Target, the rhodanese domain of human dual specificity protein phosphatase 6: GNERLLLMDCRPQELYESSHIESAINVAIPGIMLRRLQKGNLPVRALFTRGEDRDRFTRRCGTDTVVLYDESSSDWNENTGGESVLGLLLKKLKDEGCRAFYLEGGFSKFQAEFSLHCE

Starting nanobody (numbered sequentially along the chain): QVQLVESGGGLVQAGGSLRLSCAASGRTSNILPIAWFRRAPGKEREFVAAIRLSDDRTYYTDSVKGRFTISRDHAKNTVSLQMNSLRPEDTAVYYCAALRLDEESGKVGRSWGQGTRVTVSA

Modelled complex:
């Protein structure tokens, strides 16, 4: 069948709550947890603060394509990246077997192009 | 190698109907048609309709609500726009927009078709 997308917003919670892509779930990572993520000690499912979002992710991550976005990233490269929240999450998702991509230009570009899809 | 191909445009009298279709050629898993835009003579490109891939929710600009219906055929990876009760102000070139997934970079970008002309005569 055709592609089904699970959108994940990795911006801070206050930006997500202000506006985000419809149906996106928020994975806001506090700076203190970033080092644990870098070390590979946390599965992605442990990063959700809302149980409903964790359940949705857990059900869909093996079957859907995960599309991550931050505020404005356009040029992440696996060879030079991995230090940003976006890059680390992409690596973790792929390591866990998810088909994962990131949205070019982040929320800023998407909102400019498709404002009616944002809430 | 993947291209978006719009079809179904033409000349129609006011009150008539047309059905536009947009299909991706090549590797269909890498391009996901999601929306229609249009550009009337002398105007900027404007949003017409879109479909959300996660659950097929539909969105329309106000001037086409109730007259146009966007739909997706999951098996063929196509998006269509049924245009009913056409008016002269609907005259435009209609463009399909898609998300483009690049496996090598991990990037989701956008892709646009070449457009199909719709002319609605009074």
């Amino acid at each position: 069948g055709n592609e089904r997308l699970l959108l994940m917003d990795c911006r801070p919670q206050e930006l997500y709550e202000s506006s985000h892509i419809e149906s996106a779930i928020n994975v806001a990572i506090p700076g203190i947890m970033l080092r644990r993520l870098q070390k590979g000690n946390l599965p992605v499912r442990a990063l959700f603060t809302r149980g409903e979002d964790r359940d949705r992710f857990t059900r869909r991550c093996g079957t859907d394509t995960v599309v991550l976005y931050d505020e404005s990233s356009s040029d992440w490269n696996e060879n030079t990246g991995g230090e940003s929240v976006l890059g680390l999450l992409l690596k973790k998702l792929k390591d866990e077997g998810c088909r994962a991509f990131y949205l070019e230009g982040g929320f800023s570009k998407f909102q400019a192009e498709f404002s009616l899809h944002c809430e | 190698q993947v291209q978006l191909v719009e079809s179904g445009g033409g000349l129609v009298q006011a009150g008539g109907s047309l059905r536009l279709s947009c299909a991706a050629s090549g590797r269909t898993s890498n391009i996901l048609p999601i929306a229609w835009f249009r550009r009337a003579p002398g105007k900027e490109r404007e949003f017409v309709a879109a479909i959300r891939l996660s659950d097929d929710r539909t969105y329309y600009t106000d001037s086409v609500k109730g007259r146009f219906t966007i739909s997706r055929d999951h098996a063929k990876n196509t998006v269509s726009l049924q245009m009913n009760s056409l008016r002269p102000e609907d005259t435009a070139v209609y463009y399909c927009a898609a998300l483009r997934l690049d496996e090598e970079s991990g990037k989701v970008g956008r892709s646009w078709g070449q457009g199909t002309r719709v002319t609605v005569s009074a």

All structures and binding outcomes here are computed, and none has been measured.

## Design 1

Binder P33, in CDR1, has no stable contact with the target. What does P33E do?

Result: Predicted binding is greatly improved, and this becomes the working design, the base for further mutations. E33 lies against target H117 and hydrogen-bonds to it, while framework F37 and F47 gain contacts with target E113 and F114, respectively. Glutamate's reach, the removal of a rigid proline, or both may seat this face better.

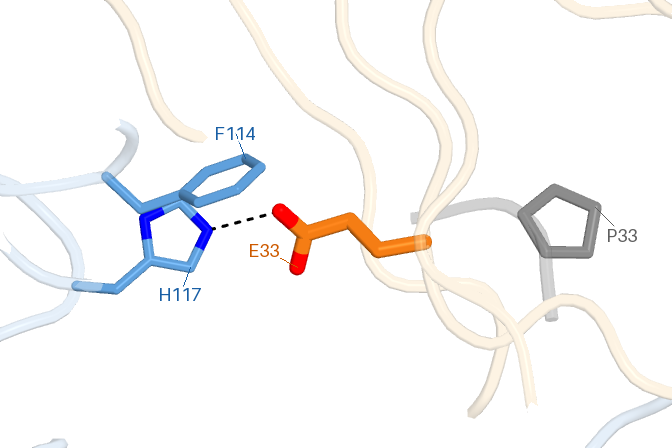
P33E near target F114 and H117, with the old side chain gray, the new one orange and target residues blue. Each close-up shows one of several predicted models, with close polar atoms joined by dashes; the text goes by what most predictions agree on, which may be fewer bonds.

## Design 2

In CDR3, L99 grazes target F110, E103 pairs with target R99 and rests on F101, and R110 forms a salt bridge with target E113. How does the more hydrophobic L99Y+E103F+R110I fare?

Result: It ranks far worse and has no reliable pose, so the working design stays. Losing the charge pairs is a plausible cause, though the mutations cannot be judged separately.

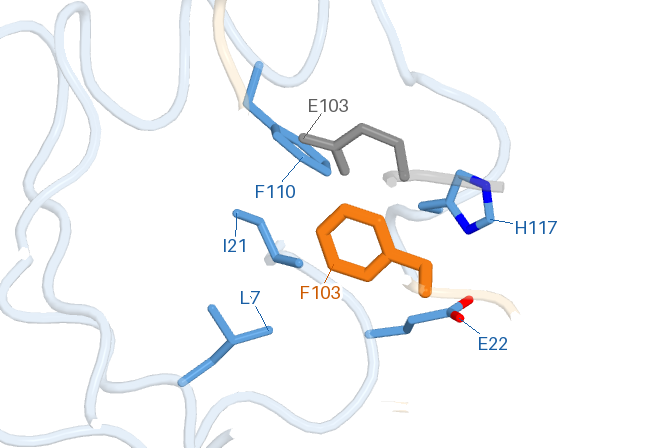
E103F, with the old binder overlaid on the new pose, near target I21, E22, F110 and H117.

## Design 3

Binder S29 (CDR1) shares a backbone hydrogen bond with target G1, S54 (CDR2) brushes target N2 and E3, and E103 pairs with target R99. What follows from S29L+S54Y+E103L?

Result: Predicted affinity is much lower, and the binder cannot be placed with confidence. Like design 2, this removes E103, which suggests that its salt bridge matters without isolating it.

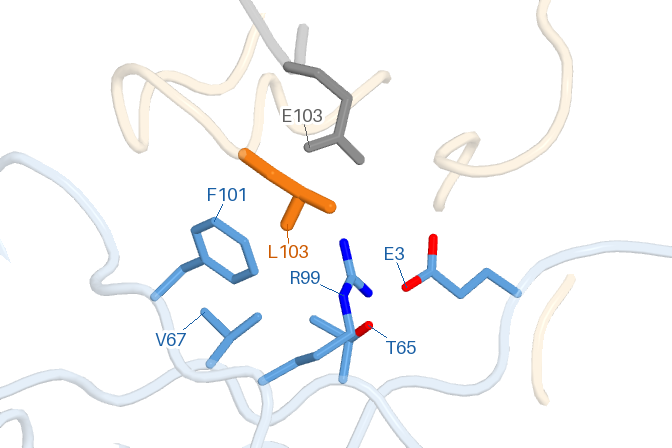
E103L, with the old binder overlaid on the new pose, near target R99 and F101.

## Design 4

R57 in CDR2 forms a salt bridge with target E22. Does R57K make a difference?

Result: Predicted binding is essentially unchanged, and the working design keeps arginine. K57 makes the same bridge, so either positive side chain appears to serve.

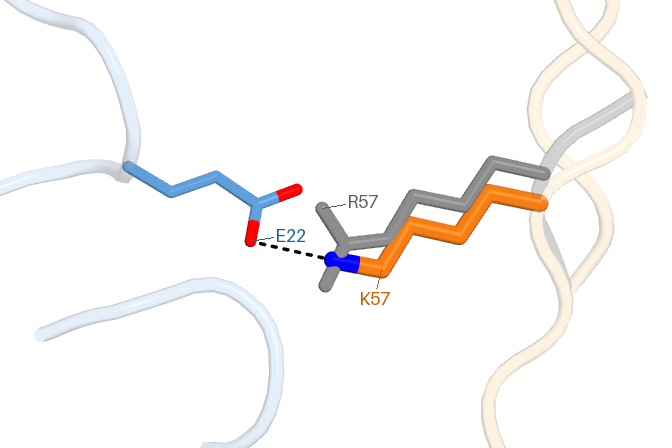
R57K beside target E22.

## Design 5

Binder E33 bonds to target H117, and S105 (CDR3) skims target Y102. Besides pairing with target E113, binder R110 bonds to the target's E104 backbone and lies against its K109. What is the effect of E33D+S105R+R110L?

Result: Predicted binding is sharply reduced. The pose shifts, D33 loses steady contact, and the framework contacts gained in design 1 disappear. R105 only skims target Y102, while L110 meets target F114. The shorter aspartate may contribute, but this combination cannot establish that.

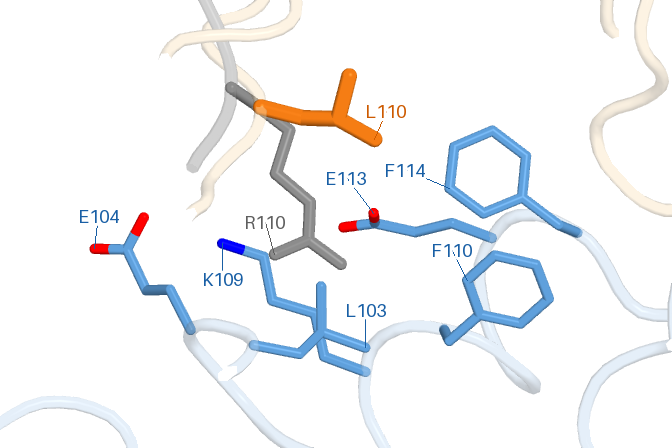
R110L among target E104, K109, E113 and F114.

## Design 6

In CDR3, G109 lightly touches target E104, and R110 contacts target E104, K109 and E113. Where does G109P+R110L rank?

Result: It ranks slightly better and becomes the working design. P109 still only grazes target E104, L110 rests on target F114, and framework R45 takes over the salt bridge to target E113. Leucine removes a positive charge beside target K109, and proline may stiffen the loop; either could explain the small gain.

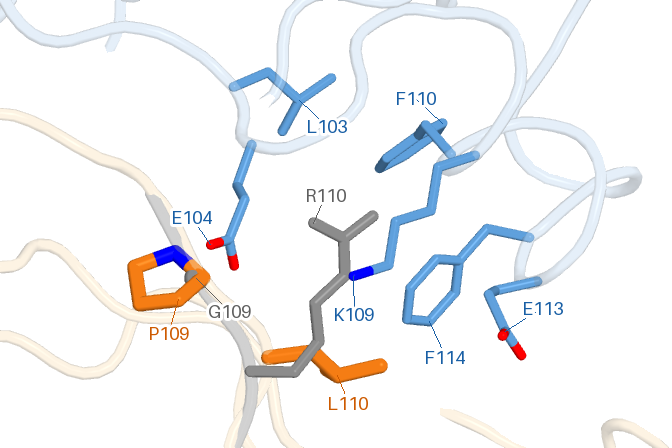
G109P+R110L near target E104, K109, E113 and F114.

## Design 7

Y59 (CDR2) hydrogen-bonds to target E22 and leans on target L116 and H117. V108 (CDR3) nestles against target V67, Y102 and L103, with backbone bonds to Y102 and E104. What happens with Y59V+V108L?

Result: Predicted affinity is far lower. V59 loses target E22, while L108 reaches target F101 but loses the backbone bond to E104. The larger leucine may pry the paired backbones apart, although the missing tyrosine could also matter.

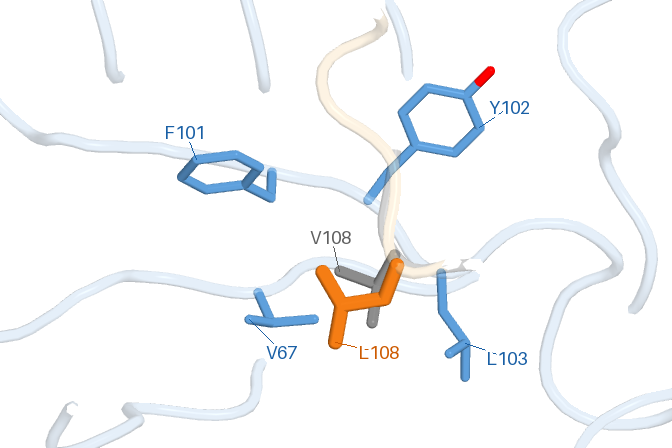
V108L among target V67, F101, Y102 and L103.

## Design 8

Binder R57 pairs with target E22, G106 (CDR3) bonds backbone to backbone with target Y102, and L110 touches target F114. How does R57K+G106E+L110G compare?

Result: It ranks much worse, and no dependable pose emerges. R57K alone is neutral, so suspicion falls on the new charge at 106 or on glycine at 110, which removes a hydrophobic side chain and may loosen the loop.

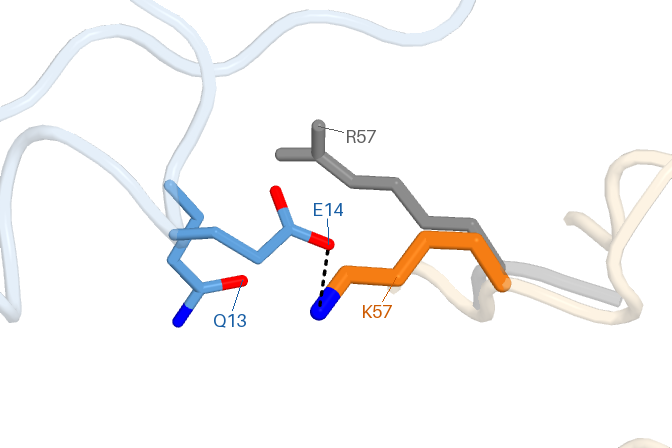
R57K, with the old binder overlaid on the new pose, near target Q13 and E14.

## Design 9

In CDR2, L53 just reaches target N2, and R57 pairs with target E22. What does L53W+R57K bring?

Result: The ranking hardly moves, and neither mutation is kept. K57 preserves the bridge, and W53 only brushes target G1 and N2. The end of the target chain seems to offer no pocket for a large ring.

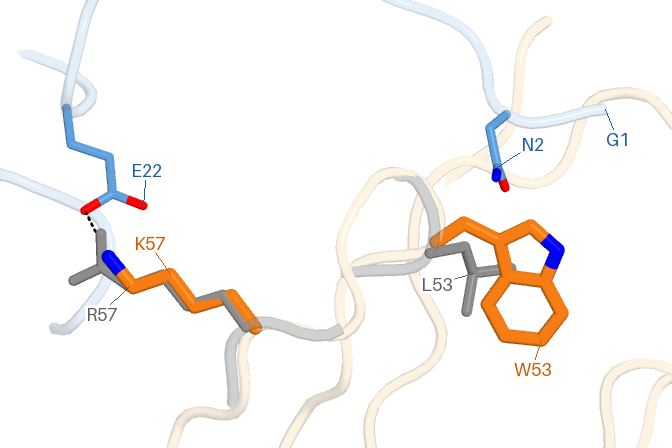
L53W+R57K with target G1, N2 and E22.

## Design 10

L32 in CDR1 lies against target E3 and L5, while binder L99 grazes target F110. Does L32N+L99I alter predicted binding?

Result: It is about the same, so the working design stands. N32 keeps contact with target L5 and hydrogen-bonds to the E3 backbone, and I99 meets target F114. These gains may be offset by binder Y59 losing its packing against target E22 and L116.

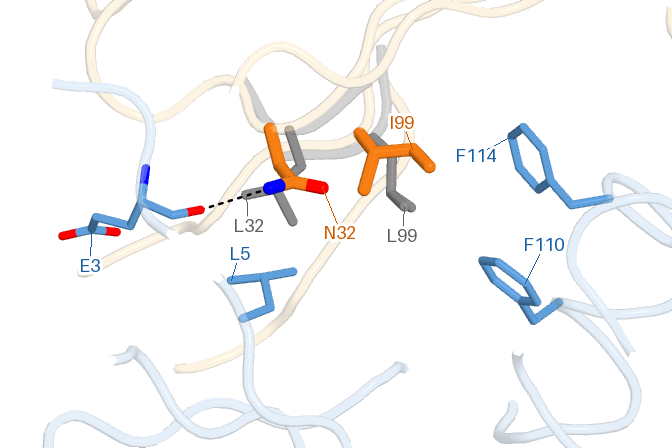
L32N+L99I with target E3, L5, F110 and F114.

## Design 11

Binder E33 both rests against target H117 and hydrogen-bonds to it. What does E33D do on its own?

Result: Predicted binding is reduced. D33 retains the hydrogen bond but not the packing, and binder F37 and R45 lose their contacts with target E113. The charge is the same, so length probably matters: a shorter acid may reach the histidine only at the expense of neighboring contacts.

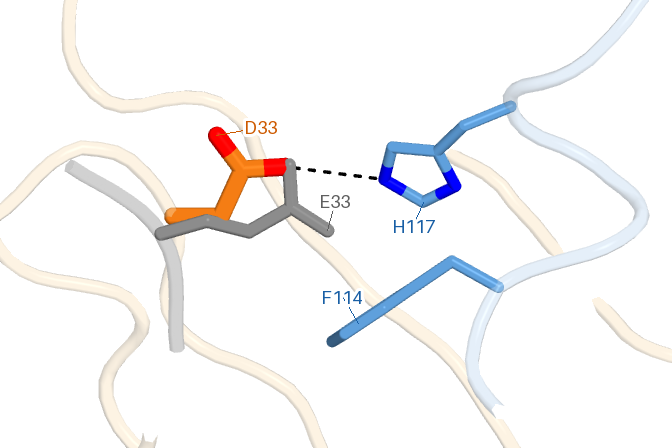
E33D near target F114 and H117.

## Design 12

Binder T58 (CDR2) and R100 (CDR3) make no lasting target contact, and S105 skims target Y102. How does T58L+R100F+S105R rank?

Result: Slightly better, and all three mutations enter the working design. L58 and F100 remain off the interface, and R105 stays at its margin. Binder P109 settles against target E104 while V108 loses its packing with target Y102. The contacts do not clearly explain the gain.

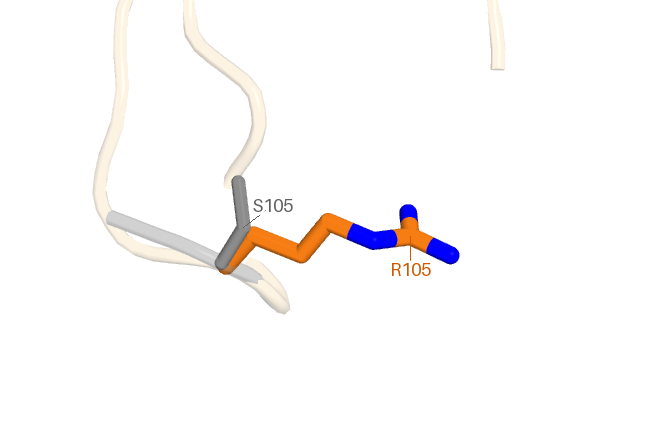
S105R, with no target residue near enough to show.

## Design 13

Binder L32 touches target E3 and L5, G106 bonds to the target's Y102 backbone, and P109 rests on target E104. What comes of L32I+G106S+P109G?

Result: Predicted affinity is similar, and nothing is carried forward. S106 keeps the backbone bond and adds a hydrogen bond to target K94, but I32 loses target E3 and G109 only grazes target E104. Gains and losses may cancel.

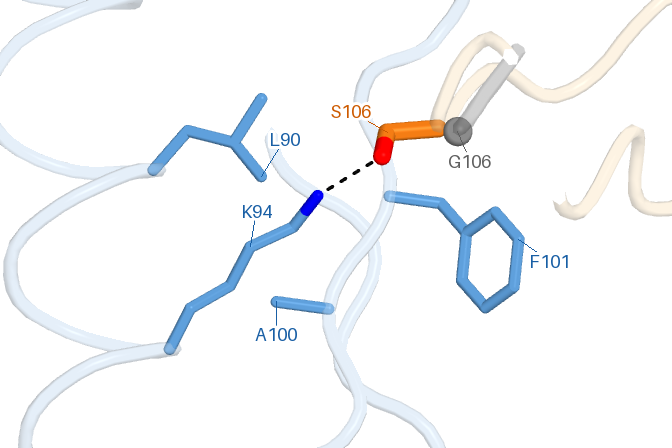
G106S near target L90, K94, A100 and F101.

## Design 14

In CDR3, L101 contacts target E3, T65 and F101, and V108 sits against target V67 and L103. What is the outcome of L101M+V108I?

Result: It ranks level with the working design, which is retained. M101 loses target T65, while I108 adds target F101 and keeps the backbone bonds to Y102 and E104. Isoleucine, like valine and unlike leucine, branches at the beta carbon, which may suit this strand-like pairing.

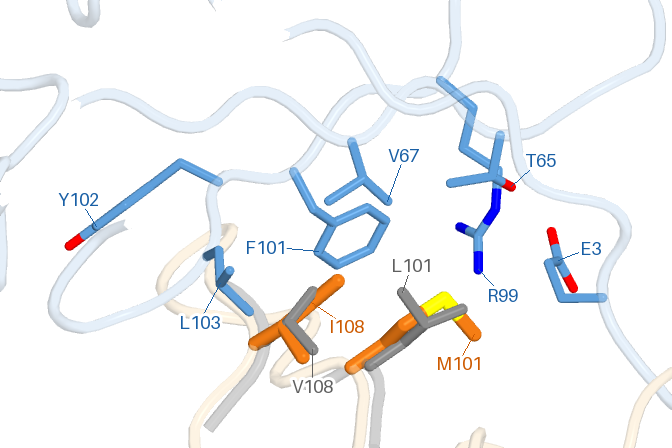
L101M+V108I with target E3, T65, V67, F101 and L103.

## Design 15

Binder Y59 contacts target E22, L116 and H117, and G106 bonds to target Y102. K107 (CDR3) lies along target Y102 and forms a salt bridge with target E104. How does Y59T+G106F+K107M fare?

Result: Predicted binding is effectively unchanged, and the mutations are set aside. T59 loses target E22, and M107 keeps its packing without the bridge. F106 retains the backbone bond and leans on target K94, while binder R105 pairs with target D75. The lost polar contacts are apparently dispensable or compensated.

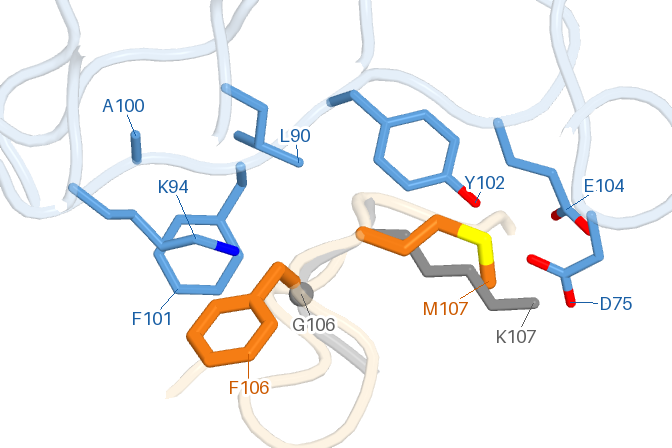
G106F+K107M with target D75, K94, Y102 and E104.

## Design 16

Binder L32 rests on target E3 and L5, and L53 brushes target N2. Does L32I+L53Q shift the ranking?

Result: Not appreciably, so the working design remains. I32 holds on to target L5, and Q53 only skims target G1 and N2. Both positions seem tolerant.

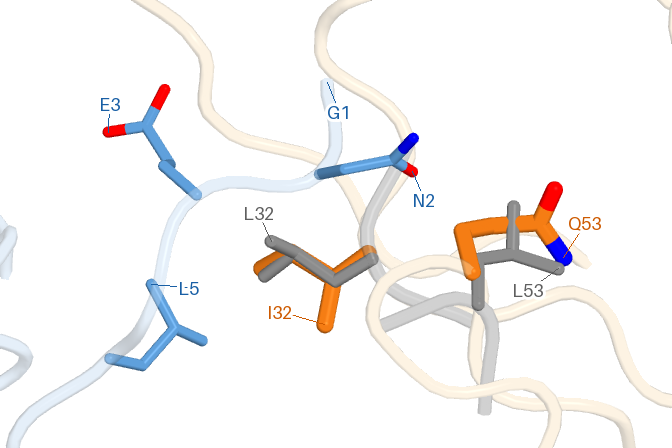
L32I+L53Q with target G1, N2, E3 and L5.

## Design 17

Binder E33 bonds to target H117, and L110 lies on target F114. What does E33V+L110Y do?

Result: Predicted affinity stays about level, and neither mutation is adopted. V33 loses target H117 and merely grazes F114, while Y110 spans target K109 and F114. Binder A35 and L99 also gain packing. These contacts may make up for the missing hydrogen bond, or valine may itself be acceptable.

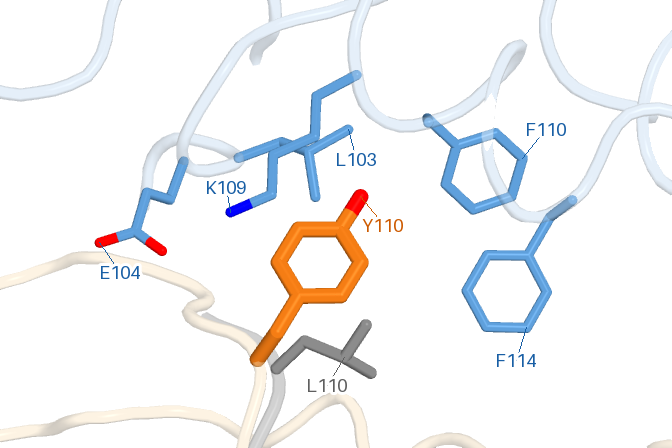
L110Y among target E104, K109, F110 and F114.

## Design 18

Binder L53 still grazes target N2, and R57 still pairs with target E22. How does L53W+R57K behave with the mutations of design 12 in place?

Result: Again predicted binding is about unchanged, and the working design stays. W53 scarcely reaches target N2 and K57 keeps the bridge, consistent with design 9.

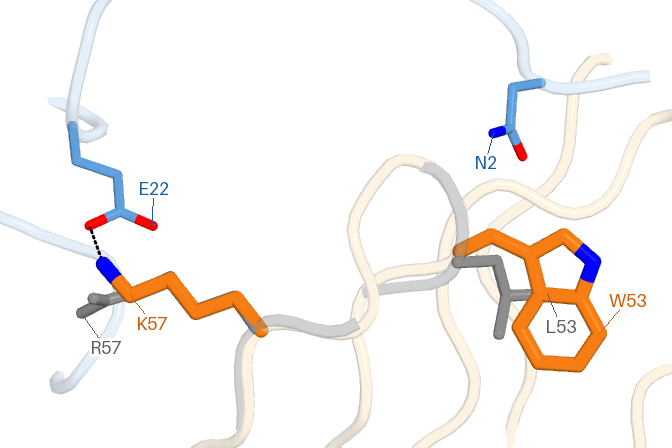
L53W+R57K beside target N2 and E22.

## Design 19

Binder E33 lies against target H117 and bonds to it. What happens when E33P restores the starting residue?

Result: The design ranks worse, so E33 is kept. P33 makes no stable contact, binder R45 loses its bridge to target E113, and binder F47 loses target F114. This supports the inference that position 33 influences how the framework sits.

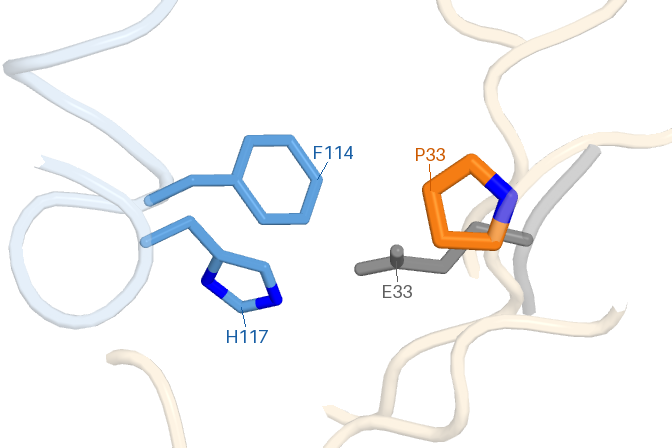
E33P near target F114 and H117.

## What the predictions favor

The best overall is design 12, carrying P33E+T58L+R100F+S105R+G109P+R110L. It ranks far better than the start and has a confidently predicted interface.

Its sequence: QVQLVESGGGLVQAGGSLRLSCAASGRTSNILEIAWFRRAPGKEREFVAAIRLSDDRLYYTDSVKGRFTISRDHAKNTVSLQMNSLRPEDTAVYYCAALFLDEERGKVPLSWGQGTRVTVSA

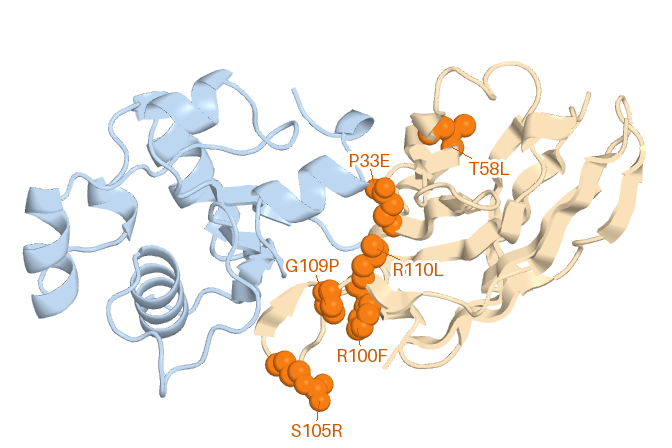
The final complex, with the target pale blue, the binder pale orange and side chains that differ from the start as orange spheres.

The predictions favor a binder that covers the target's E113, F114, L116 and H117 with a mix of hydrophobic and charged groups. Glutamate at binder position 33 gives the one large gain. Around this patch, the binder offers aromatic F37, F47 and Y59, positive R45, and leucine or possibly tyrosine at 110. Nearby, target E22 is met by binder R52 and by arginine or lysine at 57.

They also favor CDR3 pairing its backbone with target Y102 and E104, with a beta-branched valine or isoleucine at binder 108 against target V67 and L103. An acidic residue at binder 103, facing target R99, is probably worth keeping. Binder positions 32 and 53 accept varied side chains, and 106 has room for serine or phenylalanine.

The clearest things to avoid are proline and aspartate at binder 33. Hydrophobic replacements for E103, as well as V108L, G106E and L110G, also look unfavorable, although each appears only alongside other mutations and its own share of the predicted loss is uncertain.